# Designing an antibody against an AlpA family protein

The target, an AlpA family phage regulatory protein from Thermodesulfobacteriota: MQKQKQHQPTEAPPSPSPPATVNPKSLLRLPQVLELIPVSRSAWWAGVKSGLYPAPVKLSANVTCWRASDILEITEGSRHE

The starting antibody Fv, with its heavy-chain and light-chain variable domains: VH: EVQLQQPGPVLVKPGPSVKISCKASGFTSTSNPTHWVKQSHGKSLEWIGLVYESTGRTYYNQQFKGKATLTVDTSSSTAYMDLNSLTSEDSAVYYCTRFIFGKQPTEVWGTGTTVTVSS VL: QIVLTQSPALMAASPGEKVTITCSVSSSVDTRFLHWYQQKSETSPKPWIYGASNLASGVPVRFSGSGSGTSYSLTISSMEAEDAATYYCQQLFELPLTFGGGTKLEIK

Co-folded model of the target and the binder:
């Protein structure tokens, strides 16, 4: 069910995205990864380089993604320990 | 169980090379690099470098460029470190390590391989 | 490269004493990338504290870690004989990855 279409003159802060079930077989772009693991872009890339975070998968020369299953291992472990 | 298996101790003469294996078992992801670490007797740990299993890409500590070569065989899930031009300064315990991703990251250490370079 | 300096290099503590080991880092690192290891004779290092303050699985609650930026510490609230070991800090913030020189902790 979508929100009513309204023309607001002021810009309200965006509502937080509702929690979503992530398909473990999908690929995530960096913004989606950072929604799940809220670190800075620089901290994320430092972790990728050092091996603390998963290496990316390149779909093409200009498209860098991460396996959702790898990301979910990071987020899910703390919820079910 | 998750393991990194390394060979037992080796005794070698100065000059030739030695190749040390690190066989991974029980890992669910190939996105983790395998790191190599040197520990000389009674000394601290030195990072040698890493290799990504999926791509074979490597990064080396500059101190070990030309001394160590890191490779991987994805069909056997085995990483290798080749140490060339052996001298007594290469005598050490060599470990491989690998993370398991998670909010509580688990780092798995290999069993260690003691290399003794002796005339 | 980032240099980690541990202090003291060697110390002894009696059972029940509070122990504090420090790790000074030559340039600021993100706390998520500062780890501690425990190593006993003839064994591989064991992950002990990750991300500066989080205990690895199986680590007794008498251990704690703290710090940020360039100054980090590992604390044992009450020393026990089994805590005698060498402790190393490590940064994973930038390559080359580097370790501290170690602190050998002995039981009196």
């Amino acid at each position: 069910m979508q929100k009513q279409k309204q023309h607001q003159p002021t810009e309200a802060p965006p509502s937080p995205s509702p929690p979503a079930t992530v398909n473990p077989k999908s690929l995530l772009r960096l913004p989606q990864v950072l929604e799940l693991i809220p670190v800075s872009r620089s901290a994320w890339w430092a972790g990728v380089k050092s091996g603390l975070y998963p290496a990316p998968v390149k779909l093409s020369a200009n498209v860098t993604c991460w396996r959702a299953s790898d990301i979910l291992e990071i987020t899910e472990g703390s919820r079910h320990e | 169980e998750v393991q990194l298996q390394q060979p037992g101790p080796v005794l070698v003469k100065p000059g030739p090379s030695v190749k040390i294996s690190c066989k991974a078992s029980g890992f669910t992801s190939t996105s983790n690099p395998t790191h190599w670490v040197k520990q000389s007797h009674g000394k601290s740990l030195e990072w040698i470098g890493l290799v990504y299993e999926s791509t074979g890409r490597t990064y080396y500590n500059q101190q070990f460029k030309g001394k160590a070569t890191l490779t991987v065989d994805t069909s056997s899930s085995t990483a290798y470190m080749d140490l060339n031009s052996l001298t007594s300064e290469d005598s050490a315990v060599y470990y491989c390590t690998r993370f398991i991703f998670g909010k509580q990251p688990t780092e798995v250490w290999g069993t260690g391989t003691t290399v003794t370079v002796s005339s | 490269q980032i240099v980690l300096t541990q202090s003291p290099a060697l110390m002894a503590a009696s059972p029940g004493e509070k122990v504090t080991i420090t790790c000074s880092v030559s340039s600021s690192v993100d706390t998520r990338f500062l780890h501690w290891y425990q190593q006993k004779s003839e064994t591989s290092p064991k992950p002990w504290i990750y991300g500066a303050s989080n205990l690895a699985s199986g680590v007794p609650v008498r251990f704690s870690g703290s710090g940020s930026g360039t100054s980090y510490s590992l604390t044992i609230s009450s020393m026990e004989a089994e805590d005698a070991a060498t402790y190393y800090c490590q940064q994973l913030f930038e390559l080359p990855l580097t370790f501290g020189g170690g602190t050998k902790l002995e039981i009196k």

The site on the target took in a helix from Ser42 to Ser50, the loop after it from Gly51 to Ala55, and a second helical stretch from Asp70 to Glu76, with Val39 and Gly77 nearby. It mixed small residues, hydrophobic ones such as Leu52 and Ile74, and several acidic side chains. Numbering here is sequential along each chain and follows no antibody scheme.

All structures and outcomes below were computed, with no affinity measurements behind them.

Step 1. The first swaps were heavy-chain F99K + F101V + G102L, all in CDR-H3. The starting antibody could not be placed reliably on the target, so the old residues had no assignable contacts. The variant underperformed the start in silico. Its placement was uncertain too, leaving no structural explanation, and the start remained the working design.

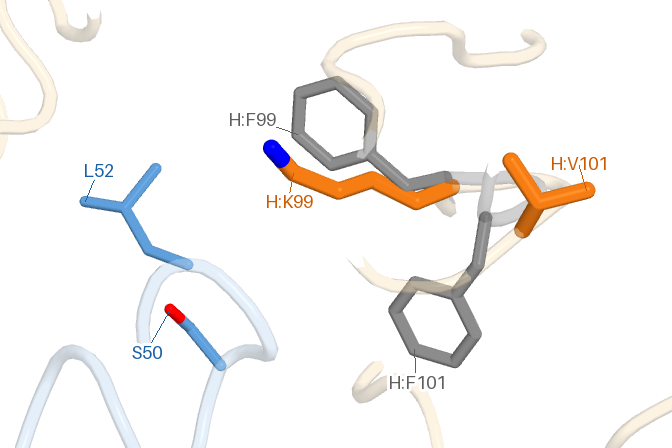
Heavy-chain F99K + F101V, with old side chains in gray, new ones in orange, and target Ser50 and Leu52 in blue. Throughout, dashed lines are the polar contacts of just the one model drawn; the text follows the consensus of the predictions, so the two can differ.

Step 2. Heavy-chain N32S shortened a polar residue in CDR-H1 whose contacts were likewise unknown. This variant outperformed the start in silico and became the working design. The antibody now took up a defined position, with the new serine grazing target Gly51. So faint a contact hardly explains the gain, though a smaller side chain may have let the loop settle closer.

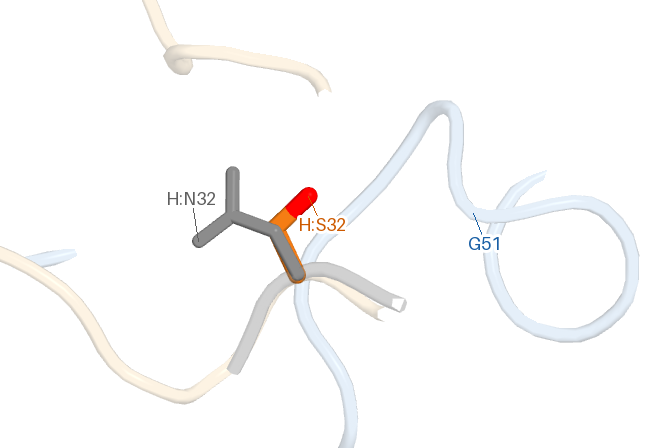
Heavy-chain N32S beside target Gly51.

Step 3. Heavy-chain F101Y added a hydroxyl to a ring that lay against target Leu52, Tyr53, Pro54 and Ile74. In silico, it underperformed the working design. No dependable binding mode remained, which suggests that, in these surroundings, the largely hydrophobic patch did not readily accommodate a polar tip.

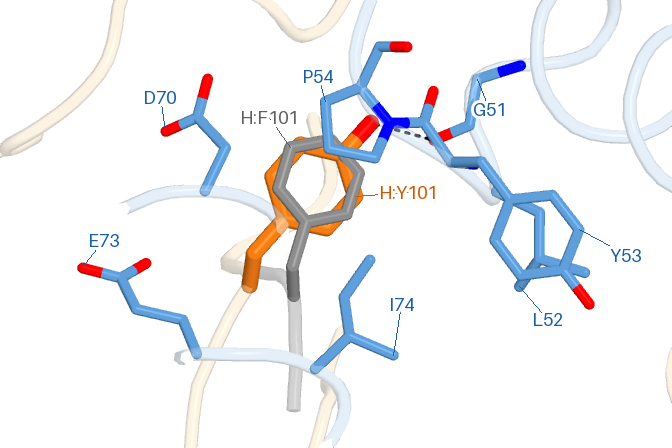
Heavy-chain F101Y with target Leu52, Tyr53, Pro54 and Ile74.

Step 4. Heavy-chain F99Y made the same chemical change to the phenylalanine resting on target Gly51 and Leu52. The swap underperformed in silico and was dropped. The antibody's position again became uncertain. Burying a hydroxyl is costly unless it finds a hydrogen-bond partner, and this one may have found none.

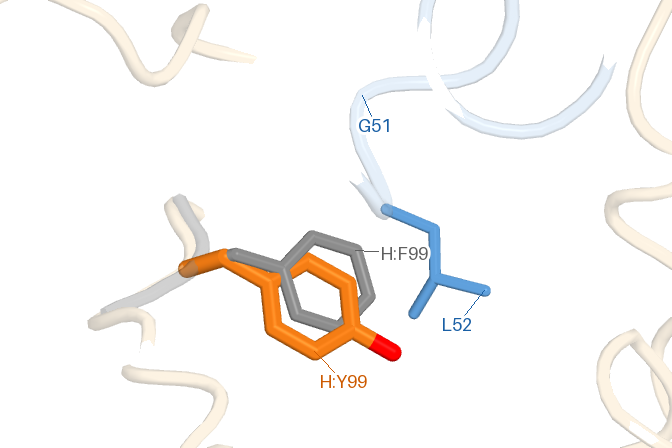
Heavy-chain F99Y next to target Gly51 and Leu52.

Step 5. Heavy-chain Y52D came with light-chain L92V + L97P. The tyrosine had hydrogen-bonded to the backbone of target Val48 and leaned on Ala55. Light-chain Leu92 had bonded through its backbone to target Ser50, which light-chain Leu97 just brushed. The trio underperformed by a wide margin in silico. With no credible complex to inspect, the cause is unclear: aspartate may have been too short to replace the ring, or valine and proline may have distorted CDR-L3.

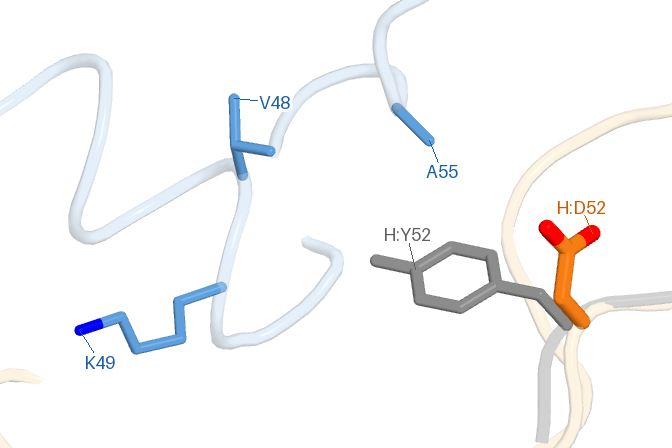
Heavy-chain Y52D, overlaid on the earlier pose, with target Val48, Lys49 and Ala55.

Step 6. Next were heavy-chain S29E + F99L and light-chain F93V. The serine had hydrogen-bonded to target Asp70, the heavy-chain phenylalanine had covered target Gly51 and Leu52, and the light-chain one had met target Ala46. In silico the variant badly underperformed, and it could not be positioned with confidence. Glutamate near Asp70 would be expected to be repelled, but the loss of two aromatic rings could have mattered as much.

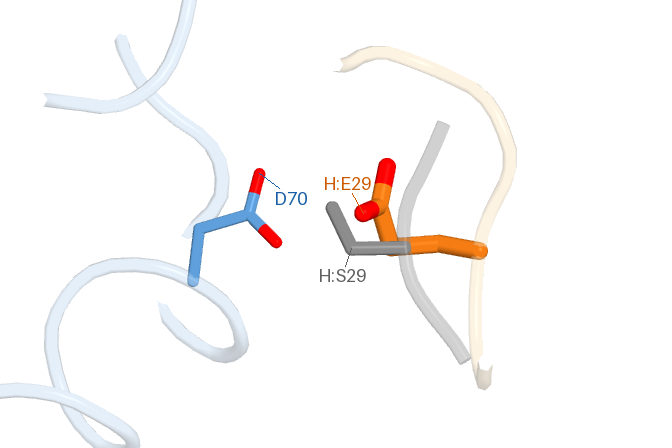
Heavy-chain S29E, overlaid on the earlier pose, near target Asp70.

Step 7. Heavy-chain G102N gave a side chain to a glycine that skimmed target Glu73 and Ile74. It ran about level in silico, so the working design stayed as it was. Asparagine added glancing contacts with target Gly77 and Ser78, while heavy-chain Thr28 lost its hydrogen bond to target Glu73. The position apparently had room to spare but little to offer this residue.

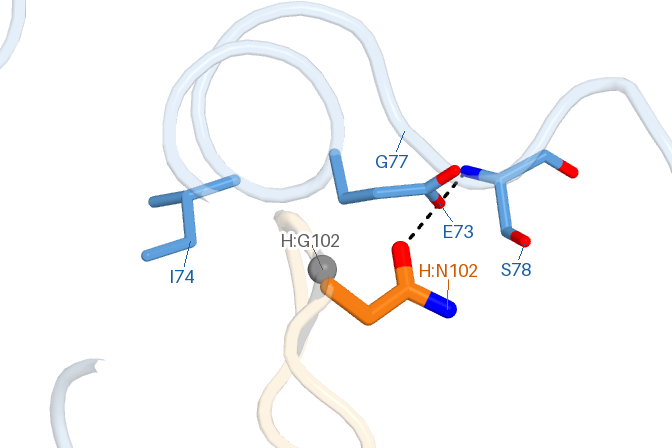
Heavy-chain G102N with target Glu73, Ile74, Gly77 and Ser78.

Step 8. Heavy-chain P33T + F99E + F101M replaced a proline lying on target Gly51 and the two rings that together spanned target Gly51 to Pro54 and Ile74. The result underperformed heavily in silico. No reliable complex emerged, plausibly because a charge had entered a nonpolar contact just as both rings left it, although the three effects cannot be separated.

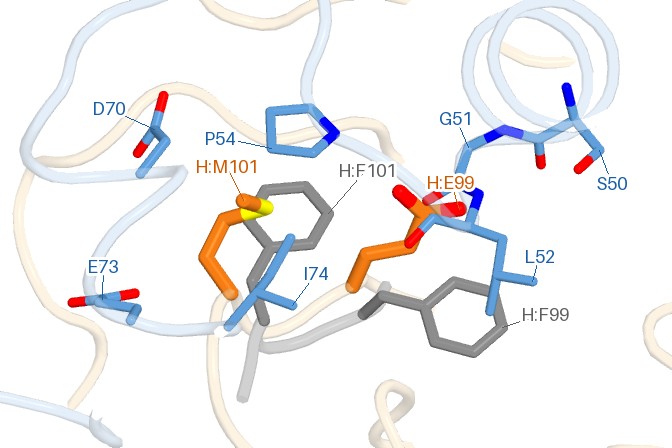
Heavy-chain F99E + F101M, overlaid on the earlier pose, with target Gly51, Leu52, Pro54 and Ile74.

Step 9. This step joined heavy-chain S29K + K103G to light-chain D30S. Heavy-chain Ser29 had bonded to target Asp70. Heavy-chain Lys103 had shared a backbone-to-backbone hydrogen bond with target Ile74 and lain along Thr75 and Glu76, while the light-chain aspartate had grazed target Ala43. The combination underperformed sharply in silico and left the binding mode unresolved. A lysine near Asp70 looks attractive on charge alone, but it may have been too long, or glycine may have loosened CDR-H3.

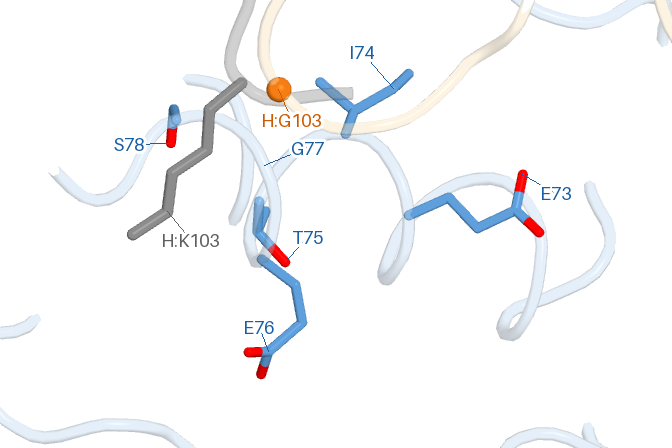
Heavy-chain K103G alongside target residues Glu73 to Ser78.

Step 10. Heavy-chain F101Y + P105L was paired with light-chain D30N. The phenylalanine had sat against target Leu52, Tyr53, Pro54 and Ile74, the proline had made no lasting contact, and the aspartate had brushed target Ala43. Together the swaps outperformed the working design in silico, and all three were carried forward. Tyrosine kept the ring's contacts and added hydrogen bonds to the backbone of target Gly51 and Tyr53. Leucine just reached target Leu52, and asparagine still only brushed Ala43. Elsewhere, light-chain Leu95 gained packing against target Ser50, light-chain Phe93 eased off target Ala46, and heavy-chain Thr28 lost its bond to target Glu73. Since F101Y alone had underperformed, its companions evidently mattered, perhaps because removing the proline let CDR-H3 aim the hydroxyl at backbone partners.

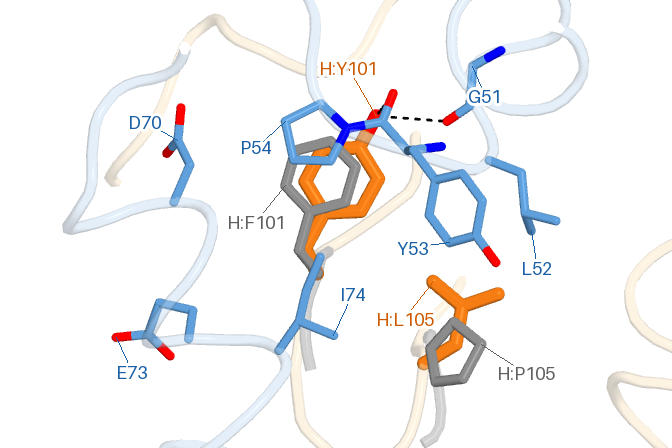
Heavy-chain F101Y + P105L with target Gly51, Leu52, Tyr53, Pro54 and Ile74.

Step 11. Heavy-chain K103P replaced a lysine that by now only skimmed target Glu73 to Thr75, Gly77 and Ser78. The variant roughly matched the working design in silico and was not kept. Proline nestled against target Glu76 and Gly77, and light-chain Phe93 regained its packing with target Ala46, but heavy-chain Tyr59 came away from target Lys49. The gains and the loss may have cancelled.

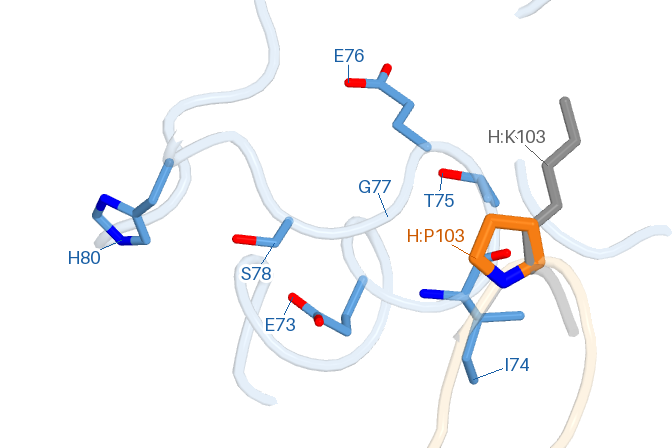
Heavy-chain K103P near target Ile74, Glu76 and Gly77.

Step 12. Heavy-chain Y101G + K103P + Q104P changed the tyrosine bonded to target Gly51 and Tyr53, the same lightly engaged lysine, and a glutamine with no persistent contact. In silico, this set greatly underperformed. The antibody no longer had a trustworthy placement. Because K103P alone had been neutral, the likelier causes were losing the tyrosine or constraining the loop with consecutive prolines.

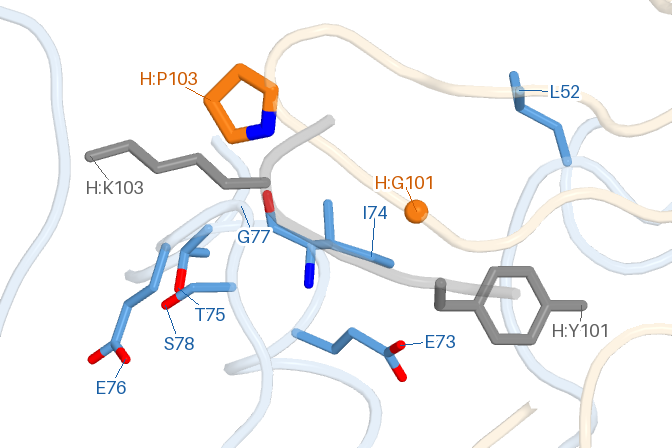
Heavy-chain Y101G + K103P with target Leu52 and Glu73 to Ser78.

Step 13. Light-chain L95Y enlarged a CDR-L3 residue that rested on target Lys49 and Ser50. It underperformed the working design in silico. Tyrosine stayed against Lys49 and hydrogen-bonded to its backbone, but it gave up Ser50, and heavy-chain Tyr59 lost its packing with target Lys49. The new bond apparently did not repay the lost fit.

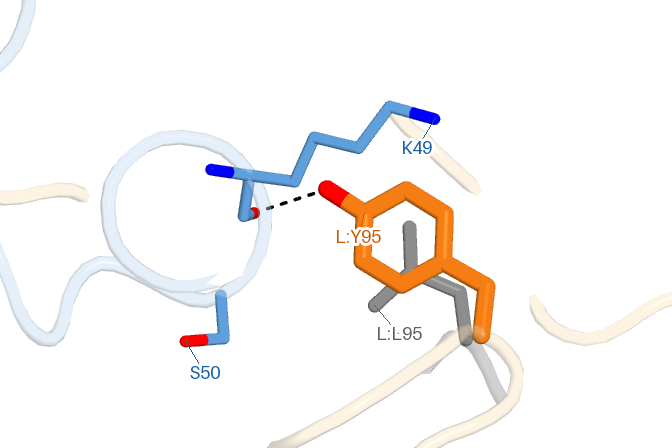
Light-chain L95Y beside target Lys49 and Ser50.

Step 14. Heavy-chain Y52W + K103P arrived with light-chain F93Y. The tyrosine had bonded to the backbone of target Val48 and touched Ala55, the lysine had skimmed the stretch around target Ile74, and the phenylalanine had only just reached target Ala46. The variant outperformed by a wide margin in silico and became the working design. Tryptophan gave up the hydrogen bond but spread across target Gly51 and Ala55. Proline fitted against target Ile74, Glu76 and Gly77, and the new light-chain tyrosine pressed on target Ala46. CDR-H1 contacts also shifted: heavy-chain Thr30 gained hydrogen bonds to target Asp70 and Glu73, while heavy-chain Ser29 released target Asp70 and heavy-chain Ser31 released target Pro54 and Ala55. As K103P alone had changed little, the gain probably needed one or both aromatic swaps, whose broad rings may suit a surface of glycine and alanine.

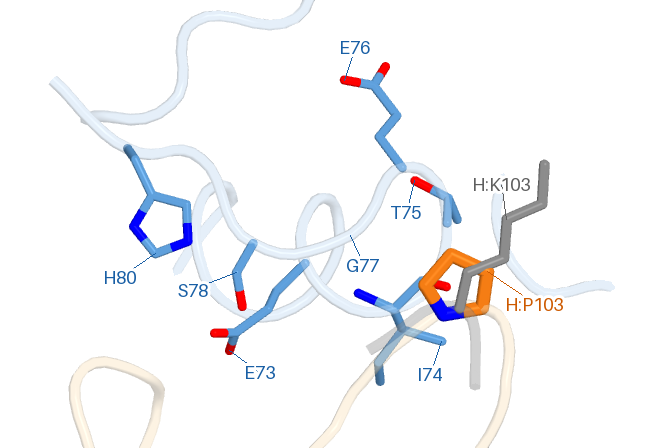
Heavy-chain K103P with target Glu73 to Ser78 and His80.

Step 15. Heavy-chain S54N was combined with light-chain V29I + R32L. Of the old residues, only the arginine had steadily touched the target, at Val39. These swaps underperformed in silico. Leucine kept that contact and the other two still made none, yet heavy-chain Thr30 lost its hold on target Asp70 and Glu73. The local contacts do not explain the result, so an indirect shift may have been responsible.

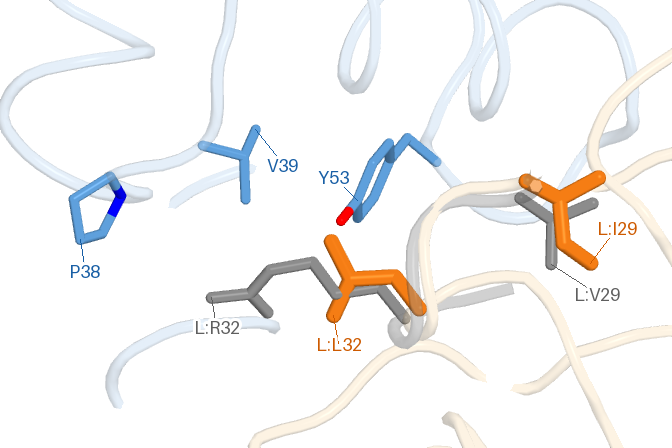
Light-chain V29I + R32L with target Pro38, Val39 and Tyr53.

The best design overall came from step 14 and carried heavy-chain N32S + Y52W + F101Y + K103P + P105L and light-chain D30N + F93Y. It far outperformed the start in silico, although its predicted interface was only moderately confident.

Its sequence: VH: EVQLQQPGPVLVKPGPSVKISCKASGFTSTSSPTHWVKQSHGKSLEWIGLVWESTGRTYYNQQFKGKATLTVDTSSSTAYMDLNSLTSEDSAVYYCTRFIYGPQLTEVWGTGTTVTVSS VL: QIVLTQSPALMAASPGEKVTITCSVSSSVNTRFLHWYQQKSETSPKPWIYGASNLASGVPVRFSGSGSGTSYSLTISSMEAEDAATYYCQQLYELPLTFGGGTKLEIK

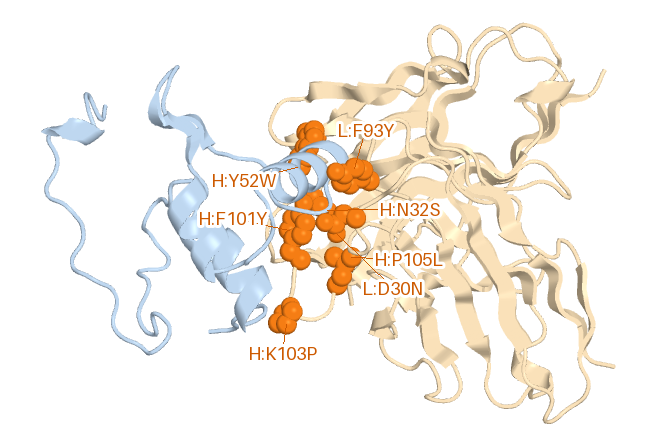
The whole final complex, with the target in pale blue, the antibody in pale orange, and side chains that differ from the start as orange spheres.

Against this target, the predictions favored aromatic cover for the loop from Gly51 to Ala55, supplied by heavy-chain Trp52, Phe99 and Tyr101. That tyrosine also bonded to the target's backbone, but was favored only alongside heavy-chain Leu105 and light-chain Asn30. Around this core, the preferred design had a small heavy-chain Ser32, a polar heavy-chain Thr30 facing the target's acidic Asp70 and Glu73, and a compact heavy-chain Pro103 by target Glu76. Light-chain Phe33 and Tyr93 laid rings against the helix around target Ala46. Target Ser50 was held by hydrogen bonds from heavy-chain His35 and the light-chain Leu92 backbone, and flanked by heavy-chain Leu50 and light-chain Leu95.

The predictions argued directly against tyrosine at heavy-chain 99 or light-chain 95. On the less certain evidence of combined swaps, they also disfavored removing the rings at heavy-chain 52, 99 and 101, or placing a long, charged side chain at heavy-chain 29.